Researcher: A histidine sits midway along a strand of our target, chloramphenicol acetyltransferase, where a 78-residue minibinder is designed to pair with it.

The target sequence is MVVFVHIASFTSITGGGEFLMEDFTGLSSGVRVFTGNEDYSGTYLTNPTVPSPYRIPTRSFVQIKKHAIVGANVVILPGVEIGEGAVIGANSLVTKNCKPWTVYFGSPAKAIKRRPSENILALENTLKAKVYDSMGNYIAKEKWS

The starting binder is GNSYNGPPANAIPIVQVEQGDYTVIIYKDKNGDVAYTRTIDDDGVTVEVDVTENDDGSLDVTIESNRDPEPMKFRVAA

Modeller: Every structure here is computed, so every effect on binding is a prediction rather than a measurement. Edited residues are always the binder's, and the partners they touch are the target's.

Researcher: The starting binder is our working design. What happens to binding with proline 13 to leucine, phenylalanine 74 to glutamine and valine 76 to isoleucine?

Modeller: Pro13 grazes target Val3 and Phe4, Phe74 nestles against Ile7, Ile13 and Phe19, and Val76 meets Val3. Binding likely drops sharply. No reliable pose emerges, possibly because polar glutamine suits that greasy patch poorly.

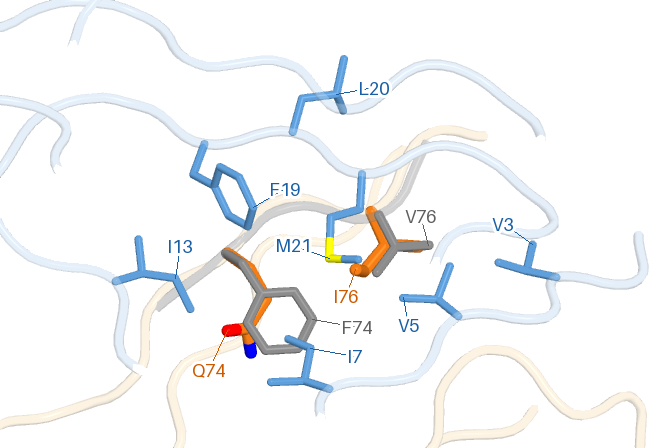
Phenylalanine 74 to glutamine and valine 76 to isoleucine, with old side chains gray, new ones orange, and target residues including Val3, Ile7 and Phe19 blue. The close-ups each come from a single predicted structure, whose polar contacts are dashed; the discussion ignores those that don't recur across predictions.

Researcher: What do asparagine 10 to aspartate, glycine 20 to proline and phenylalanine 74 to leucine do to the strength of the complex?

Modeller: Asn10's backbone hydrogen-bonds to target Tyr138, Gly20 brushes Ser9, and Phe74 covers the greasy patch. Predicted strength hardly changes, so the working design stays. Asp10 loses the bond, Pro20 meets Phe10, and Leu74 touches Phe19 and Met21. Gains and losses may cancel.

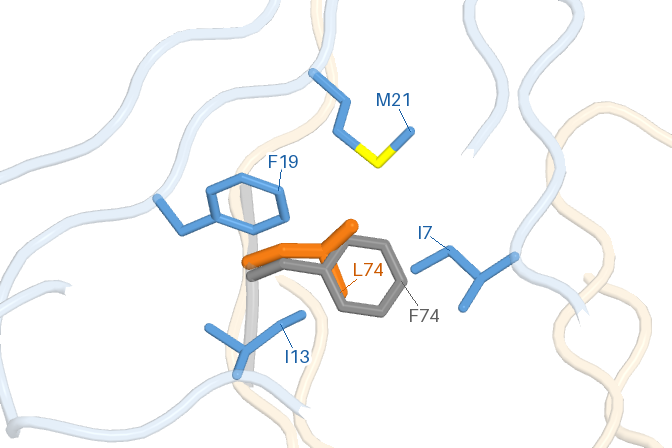
Phenylalanine 74 to leucine, with target Ile7, Ile13, Phe19 and Met21.

Researcher: Assess whether isoleucine 12 to leucine, glutamate 18 to glutamine and phenylalanine 74 to tyrosine damage binding.

Modeller: Ile12 rests on target Tyr138 and Trp144, Glu18 hydrogen-bonds to His6, and Phe74 occupies its patch. They do; predicted binding suffers badly. With no dependable pose, a lost charge beside His6 or a buried hydroxyl are only guesses.

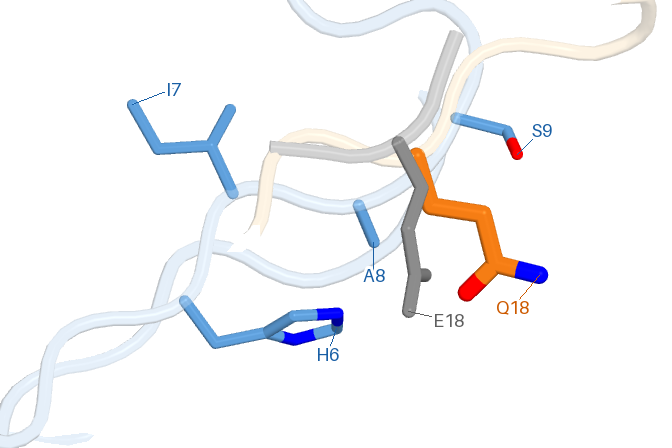
Glutamate 18 to glutamine, beside target His6 and Ala8.

Researcher: Would glutamate 18 to tyrosine, glutamate 70 to tryptophan and methionine 72 to isoleucine disrupt binding?

Modeller: Glu18 contacts target His6 and Ala8, Glu70 touches Thr14, and Met72 spans Ile7 and Ile13. Yes, modelled binding is severely disrupted. Trp70 adds Pro48, but Tyr18 lacks the His6 hydrogen bond and Ile72 only skims the surface, losses that probably dominate.

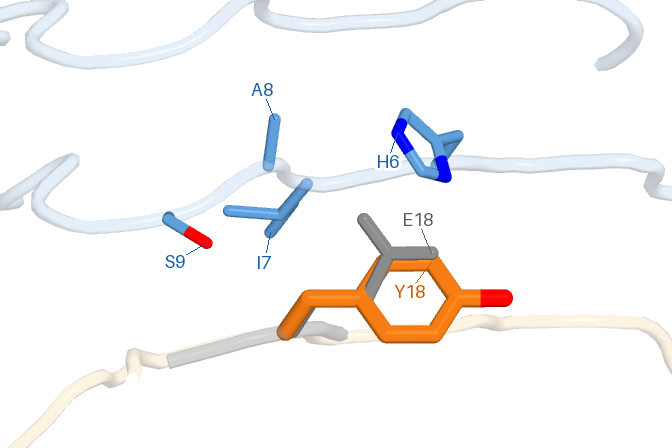
Glutamate 18 to tyrosine, beside target His6 and Ala8.

Researcher: Do isoleucine 14 to leucine, valine 15 to leucine and glutamine 19 to histidine cost us anything?

Modeller: Ile14 touches target Val3 and pairs with Val5's backbone, Val15 leans on Val5, and Gln19 hydrogen-bonds to the backbone of Phe10 and Thr11. Yes, predicted binding falls. Leu15 keeps its contact, but Leu14 loosens and His19 makes only a backbone bond to Phe10. Leucine may support the strand less well than beta-branched residues.

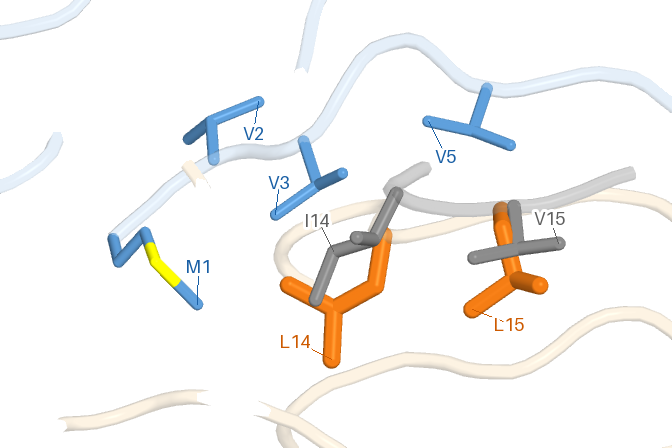
Isoleucine 14 to leucine and valine 15 to leucine, near target Val3 and Val5.

Researcher: What happens to binding with valine 17 to serine, glutamate 18 to arginine and glutamine 19 to asparagine?

Modeller: Val17 meets target Ile7, Glu18 holds His6, and Gln19 reaches Phe10 and Thr11. Binding likely goes down steeply. The pose is uncertain, perhaps because one short stretch loses a hydrophobic group, reverses a charge and shortens a side chain.

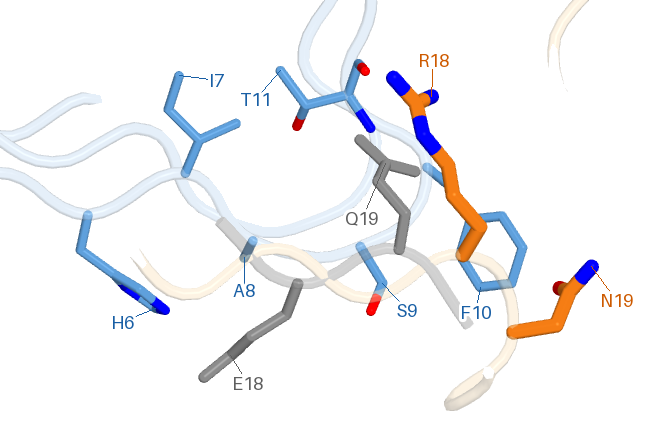
Glutamate 18 to arginine and glutamine 19 to asparagine, overlaid on the working design's pose near target His6, Phe10 and Thr11.

Researcher: What do lysine 28 to aspartate, methionine 72 to tyrosine and arginine 75 to tyrosine do to the complex?

Modeller: Lys28 grazes target Met1, Met72 touches Ile7 and Ile13, and Arg75 lies across Leu20 while its backbone pairs with Phe19 and Met21. They are predicted to weaken it greatly. No trustworthy pose remains to show why.

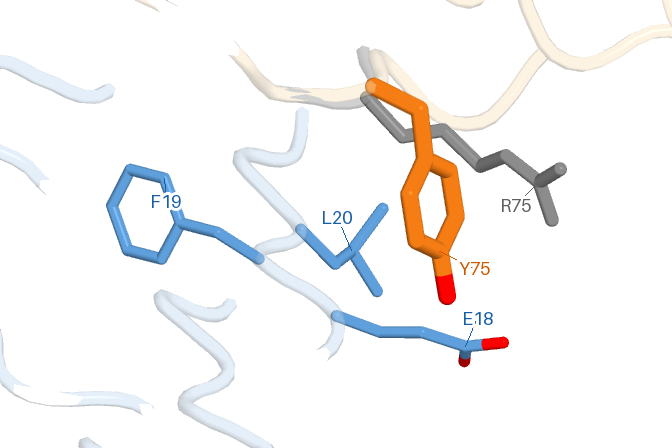
Arginine 75 to tyrosine, near target Glu18, Phe19 and Leu20.

Researcher: Assess whether glutamate 18 to threonine, lysine 30 to phenylalanine and arginine 75 to isoleucine damage binding.

Modeller: Glu18 lies against target His6 and Ala8, Lys30 has no steady partner, and Arg75 covers Leu20. They do; computed binding suffers heavily. Phe30 finds nothing, Ile75 adds target Glu18, and binder Ile12 leaves Trp144. Thr18 still hydrogen-bonds to His6 but loses the packing, so that bond alone may be insufficient.

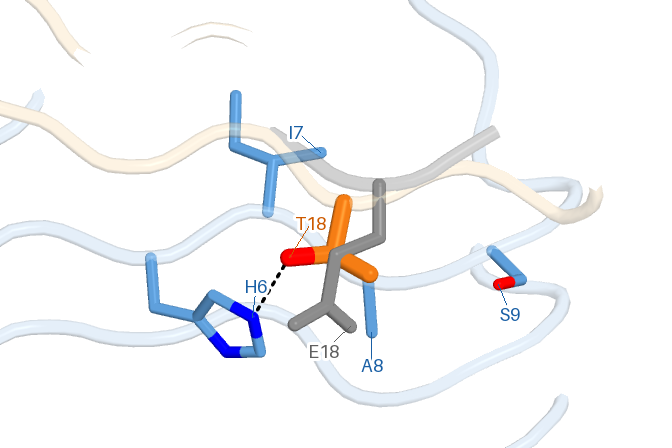
Glutamate 18 to threonine, beside target His6 and Ala8.

Researcher: Would valine 17 to alanine, lysine 28 to glutamate and arginine 75 to histidine disrupt binding?

Modeller: Val17 sits on target Ile7, Lys28 brushes Met1, and Arg75 crosses Leu20. Yes, binding is expected to weaken. His75 preserves the contacts and Glu28 bonds to Met1's backbone, but Ala17 scarcely reaches Ile7, a plausible cause.

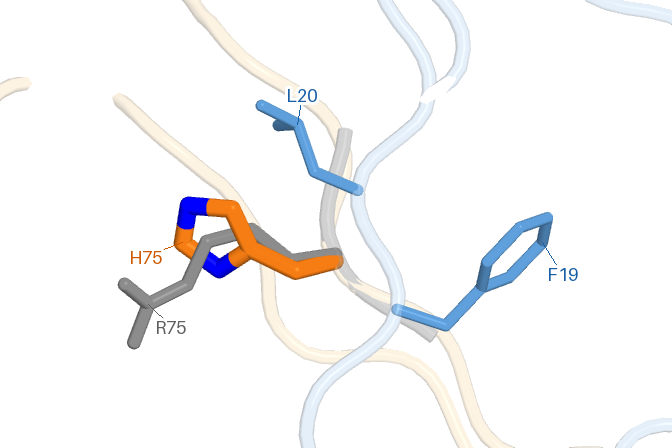
Arginine 75 to histidine, near target Phe19 and Leu20.

Researcher: Do alanine 11 to glutamine, phenylalanine 74 to methionine and alanine 78 to glutamate cost us anything?

Modeller: Ala11 skims target Tyr138 and Lys141, Phe74 fills its patch, and Ala78 grazes Met1 and Asp23. No cost is predicted, nor any gain, so the working design stands. Gln11 stays marginal, Glu78 meets Met1, and Met74 retains Ile7 and Phe19, suggesting that another nonpolar side chain can serve there.

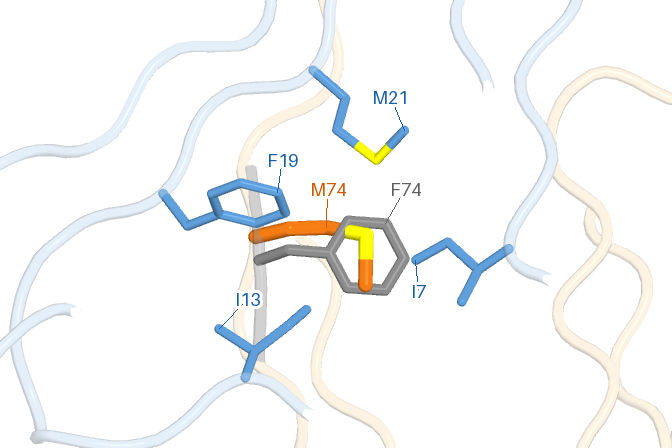
Phenylalanine 74 to methionine, with target Ile7, Ile13 and Phe19.

Researcher: What happens to binding with glutamate 18 to histidine, arginine 75 to methionine and alanine 78 to tyrosine?

Modeller: Glu18 holds target His6, Arg75 covers Leu20, and Ala78 hardly reaches Met1. Binding likely plunges. Met75 keeps Leu20 and Tyr78 settles on Met1, but both His18 and binder Gln16 disengage from His6, which may explain it.

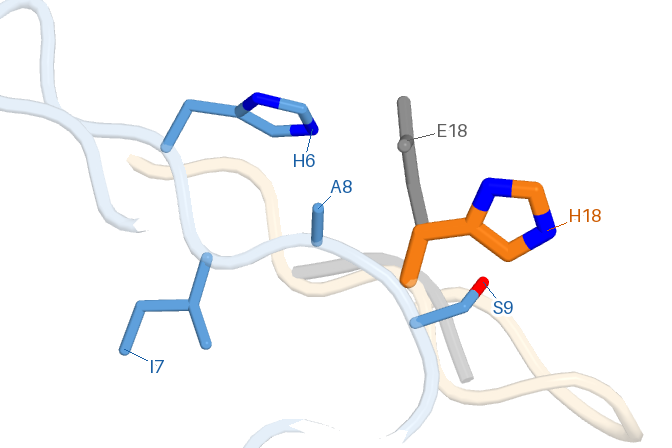
Glutamate 18 to histidine, beside target His6 and Ser9.

Researcher: What do isoleucine 12 to alanine, valine 17 to isoleucine and methionine 72 to isoleucine do to the complex?

Modeller: Ile12 touches target Tyr138 and Trp144, Val17 meets Ile7, and Met72 spans Ile7 and Ile13. They weaken it in the prediction. Ile17 keeps Ile7, but Ala12 loses Trp144 and Ile72 merely brushes Ile13, so reduced hydrophobic burial seems responsible.

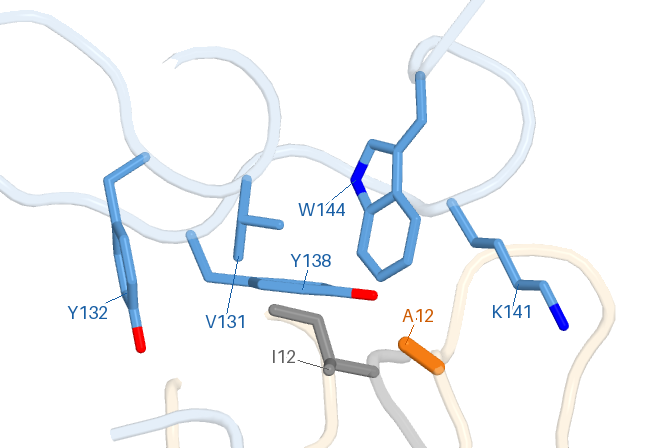
Isoleucine 12 to alanine, near target Tyr138 and Trp144.

Researcher: Assess whether glycine 20 to proline, lysine 28 to valine and aspartate 29 to glutamine damage binding.

Modeller: Gly20 grazes target Ser9, Lys28 grazes Met1, and Asp29 has no steady partner. They don't; predicted binding improves, and this variant becomes the working design. Pro20 rests on Phe10, Val28 reaches Tyr138, and Gln29 stays free, while binder Ala77 trades Glu22 for a backbone bond to Asp23. Covering the aromatic rings probably helps, though Pro20 also appears in a neutral variant and cannot take sole credit.

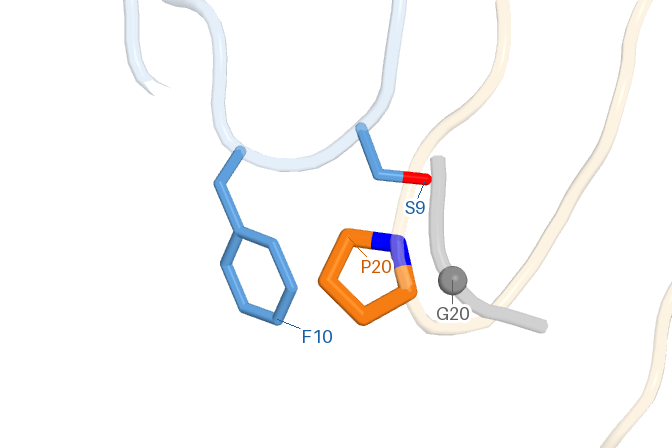
Glycine 20 to proline, beside target Ser9 and Phe10.

Researcher: Would lysine 30 to leucine, glutamate 64 to aspartate and alanine 77 to arginine disrupt binding?

Modeller: Lys30 now brushes target Tyr138, Glu64 has no lasting contact, and Ala77's backbone pairs with Met21 and Asp23. No, they enhance modelled binding, and all three join the working design. Leu30 lies against Tyr138 and Ala140, Arg77 adds Leu20, and Asp64 stays unengaged. The gain plausibly comes from burying more nonpolar surface, which arginine's long stem can also do.

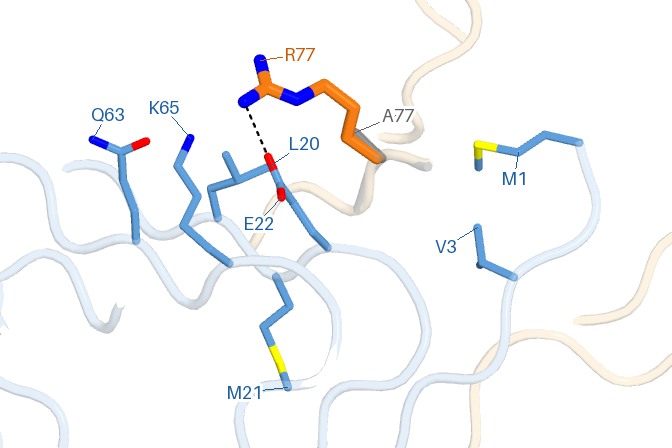
Alanine 77 to arginine, near target Leu20, Met21 and Glu22.

Researcher: Do glutamine 16 to lysine, glutamate 18 to histidine and arginine 77 to leucine cost us anything?

Modeller: Gln16 and Glu18 both contact target His6, and Arg77 touches Leu20. Yes, some predicted binding is lost. His18 and Leu77 preserve their contacts, but Lys16 leaves His6. A more positive neighbourhood may suit that histidine poorly.

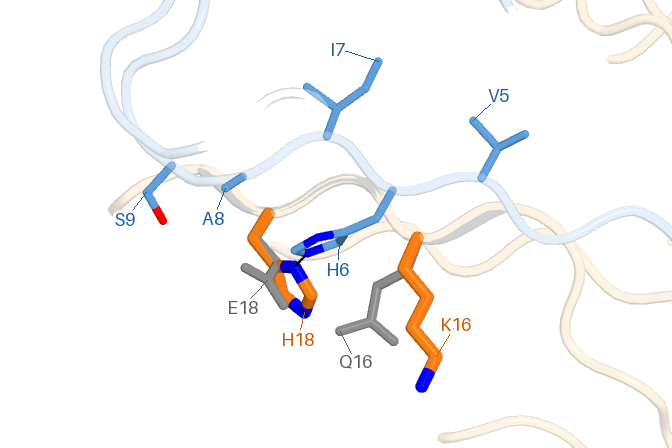
Glutamate 18 to histidine and glutamine 16 to lysine, along target Val5 through Ser9.

Researcher: What happens to binding with isoleucine 14 to leucine, valine 28 to leucine and phenylalanine 74 to tyrosine?

Modeller: Ile14 meets target Val2 and Val3, Val28 meets Tyr138, and Phe74 covers Ile7, Ile13 and Phe19. Binding likely falls a long way. All those contacts persist, so they don't explain it. Burying tyrosine's hydroxyl is one possible penalty.

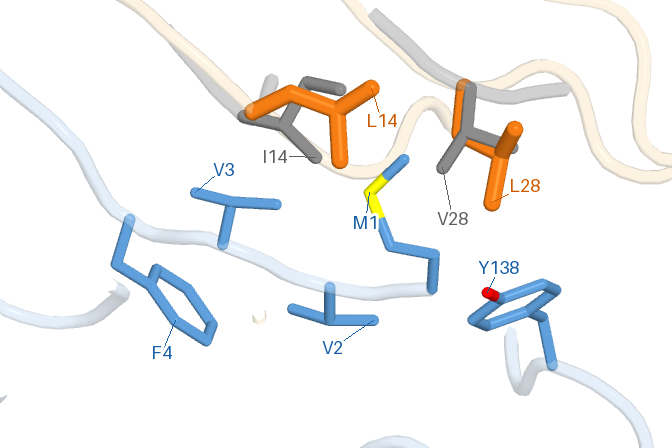
Isoleucine 14 to leucine and valine 28 to leucine, near target Val2, Val3 and Tyr138.

Researcher: What do asparagine 10 to aspartate, glutamine 16 to histidine and valine 28 to isoleucine do to the complex?

Modeller: Asn10 now skims target Ala140 and Glu142, Gln16 leans on His6, and Val28 on Tyr138. Nothing notable is predicted, and the working design stays. Asp10 remains peripheral, while Ile28 adds Met1 and Val2, perhaps offsetting His16's loss of His6.

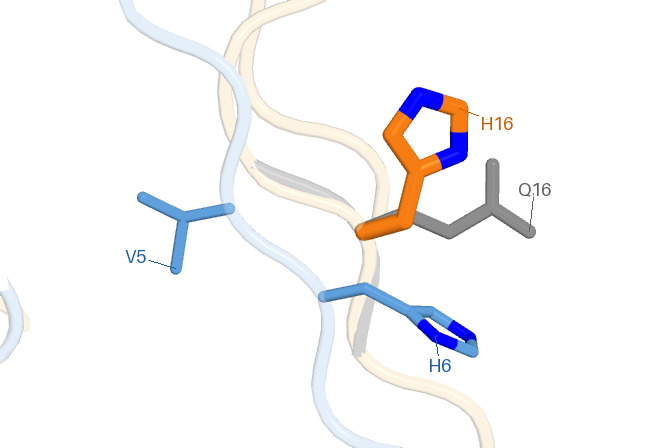
Glutamine 16 to histidine, beside target Val5 and His6.

Researcher: Assess whether valine 17 to methionine, proline 20 to methionine and valine 28 to leucine damage binding.

Modeller: These touch target Ile7, Phe10 and Tyr138, respectively. They do; expected binding suffers. Those contacts survive and Leu28 adds Met1 and Val2, leaving the decline unexplained, although the flexible methionines may hold the binder's shape less firmly.

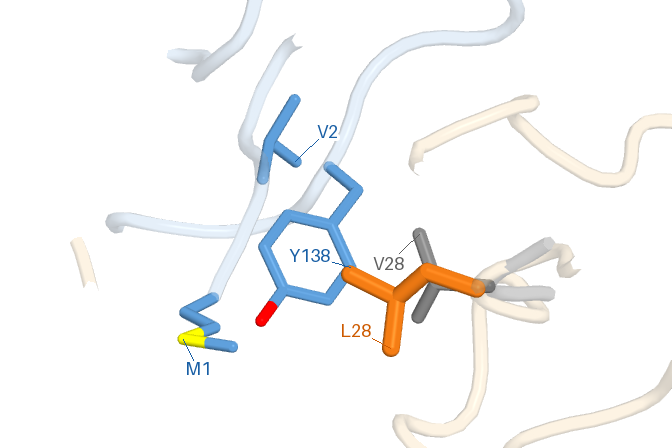
Valine 28 to leucine, near target Met1, Val2 and Tyr138.

Researcher: Would isoleucine 12 to leucine, glutamate 70 to asparagine and arginine 77 to tryptophan disrupt binding?

Modeller: Ile12 contacts target Val2, Tyr138 and Trp144, Glu70 touches Thr14, and Arg77 covers Leu20 and pairs with Met21 and Asp23. Yes, predicted binding is badly disrupted. Leu12 swaps Val2 for Phe4 and Val131, Asn70 lets go, and Trp77 gains Glu22 but loses the Asp23 bond. Binder Ile14 also leaves Val2, so the paired strands may sit less favorably.

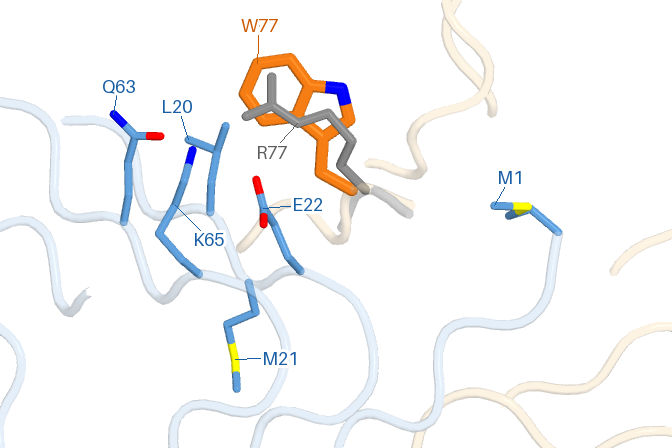
Arginine 77 to tryptophan, near target Leu20, Met21 and Glu22.

Researcher: Which design comes out best?

Modeller: The one carrying glycine 20 to proline, lysine 28 to valine, aspartate 29 to glutamine, lysine 30 to leucine, glutamate 64 to aspartate and alanine 77 to arginine. It is predicted to bind far better than the start, with a confidently modelled interface.

Its sequence is GNSYNGPPANAIPIVQVEQPDYTVIIYVQLNGDVAYTRTIDDDGVTVEVDVTENDDGSLDVTIDSNRDPEPMKFRVRA

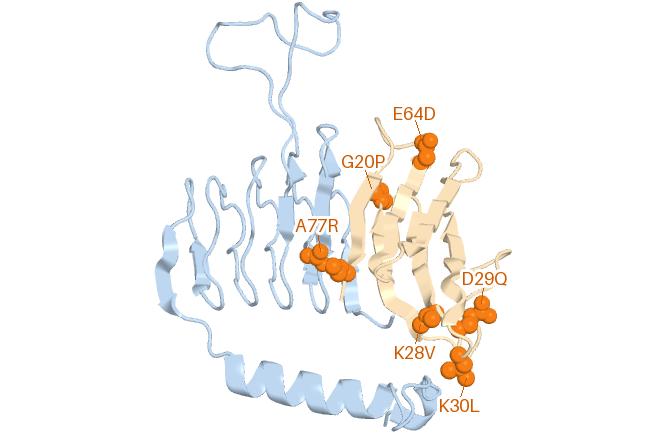
The final complex, with the target pale blue, the binder pale orange, and side chains that differ from the start as orange spheres.

Researcher: What does this target want from a binder?

Modeller: The predictions favor backbone pairing along two strands: binder positions 14, 16 and 18 with target Val5, Ile7 and Ser9, and positions 75 and 77 with Phe19, Met21 and Asp23. On the first, they favor beta-branched Ile12, Ile14, Val15 and Val17, with Glu18 against target His6 and Gln19 bonding to the following loop. On the second, they favor Met72 and a nonpolar residue at 74 over the greasy patch, plus long arginines at 75 and 77 across target Leu20. At the edges, they favor Pro20 on target Phe10, and valine or isoleucine at 28 with Leu30 around target Tyr138.

Because the edits come in groups, each preference is an inference. Even so, the predictions argue against replacing binder Glu18, Val17 or Met72, putting glutamine or tyrosine at 74, or treating leucine as a safe substitute at 12, 14 or 28.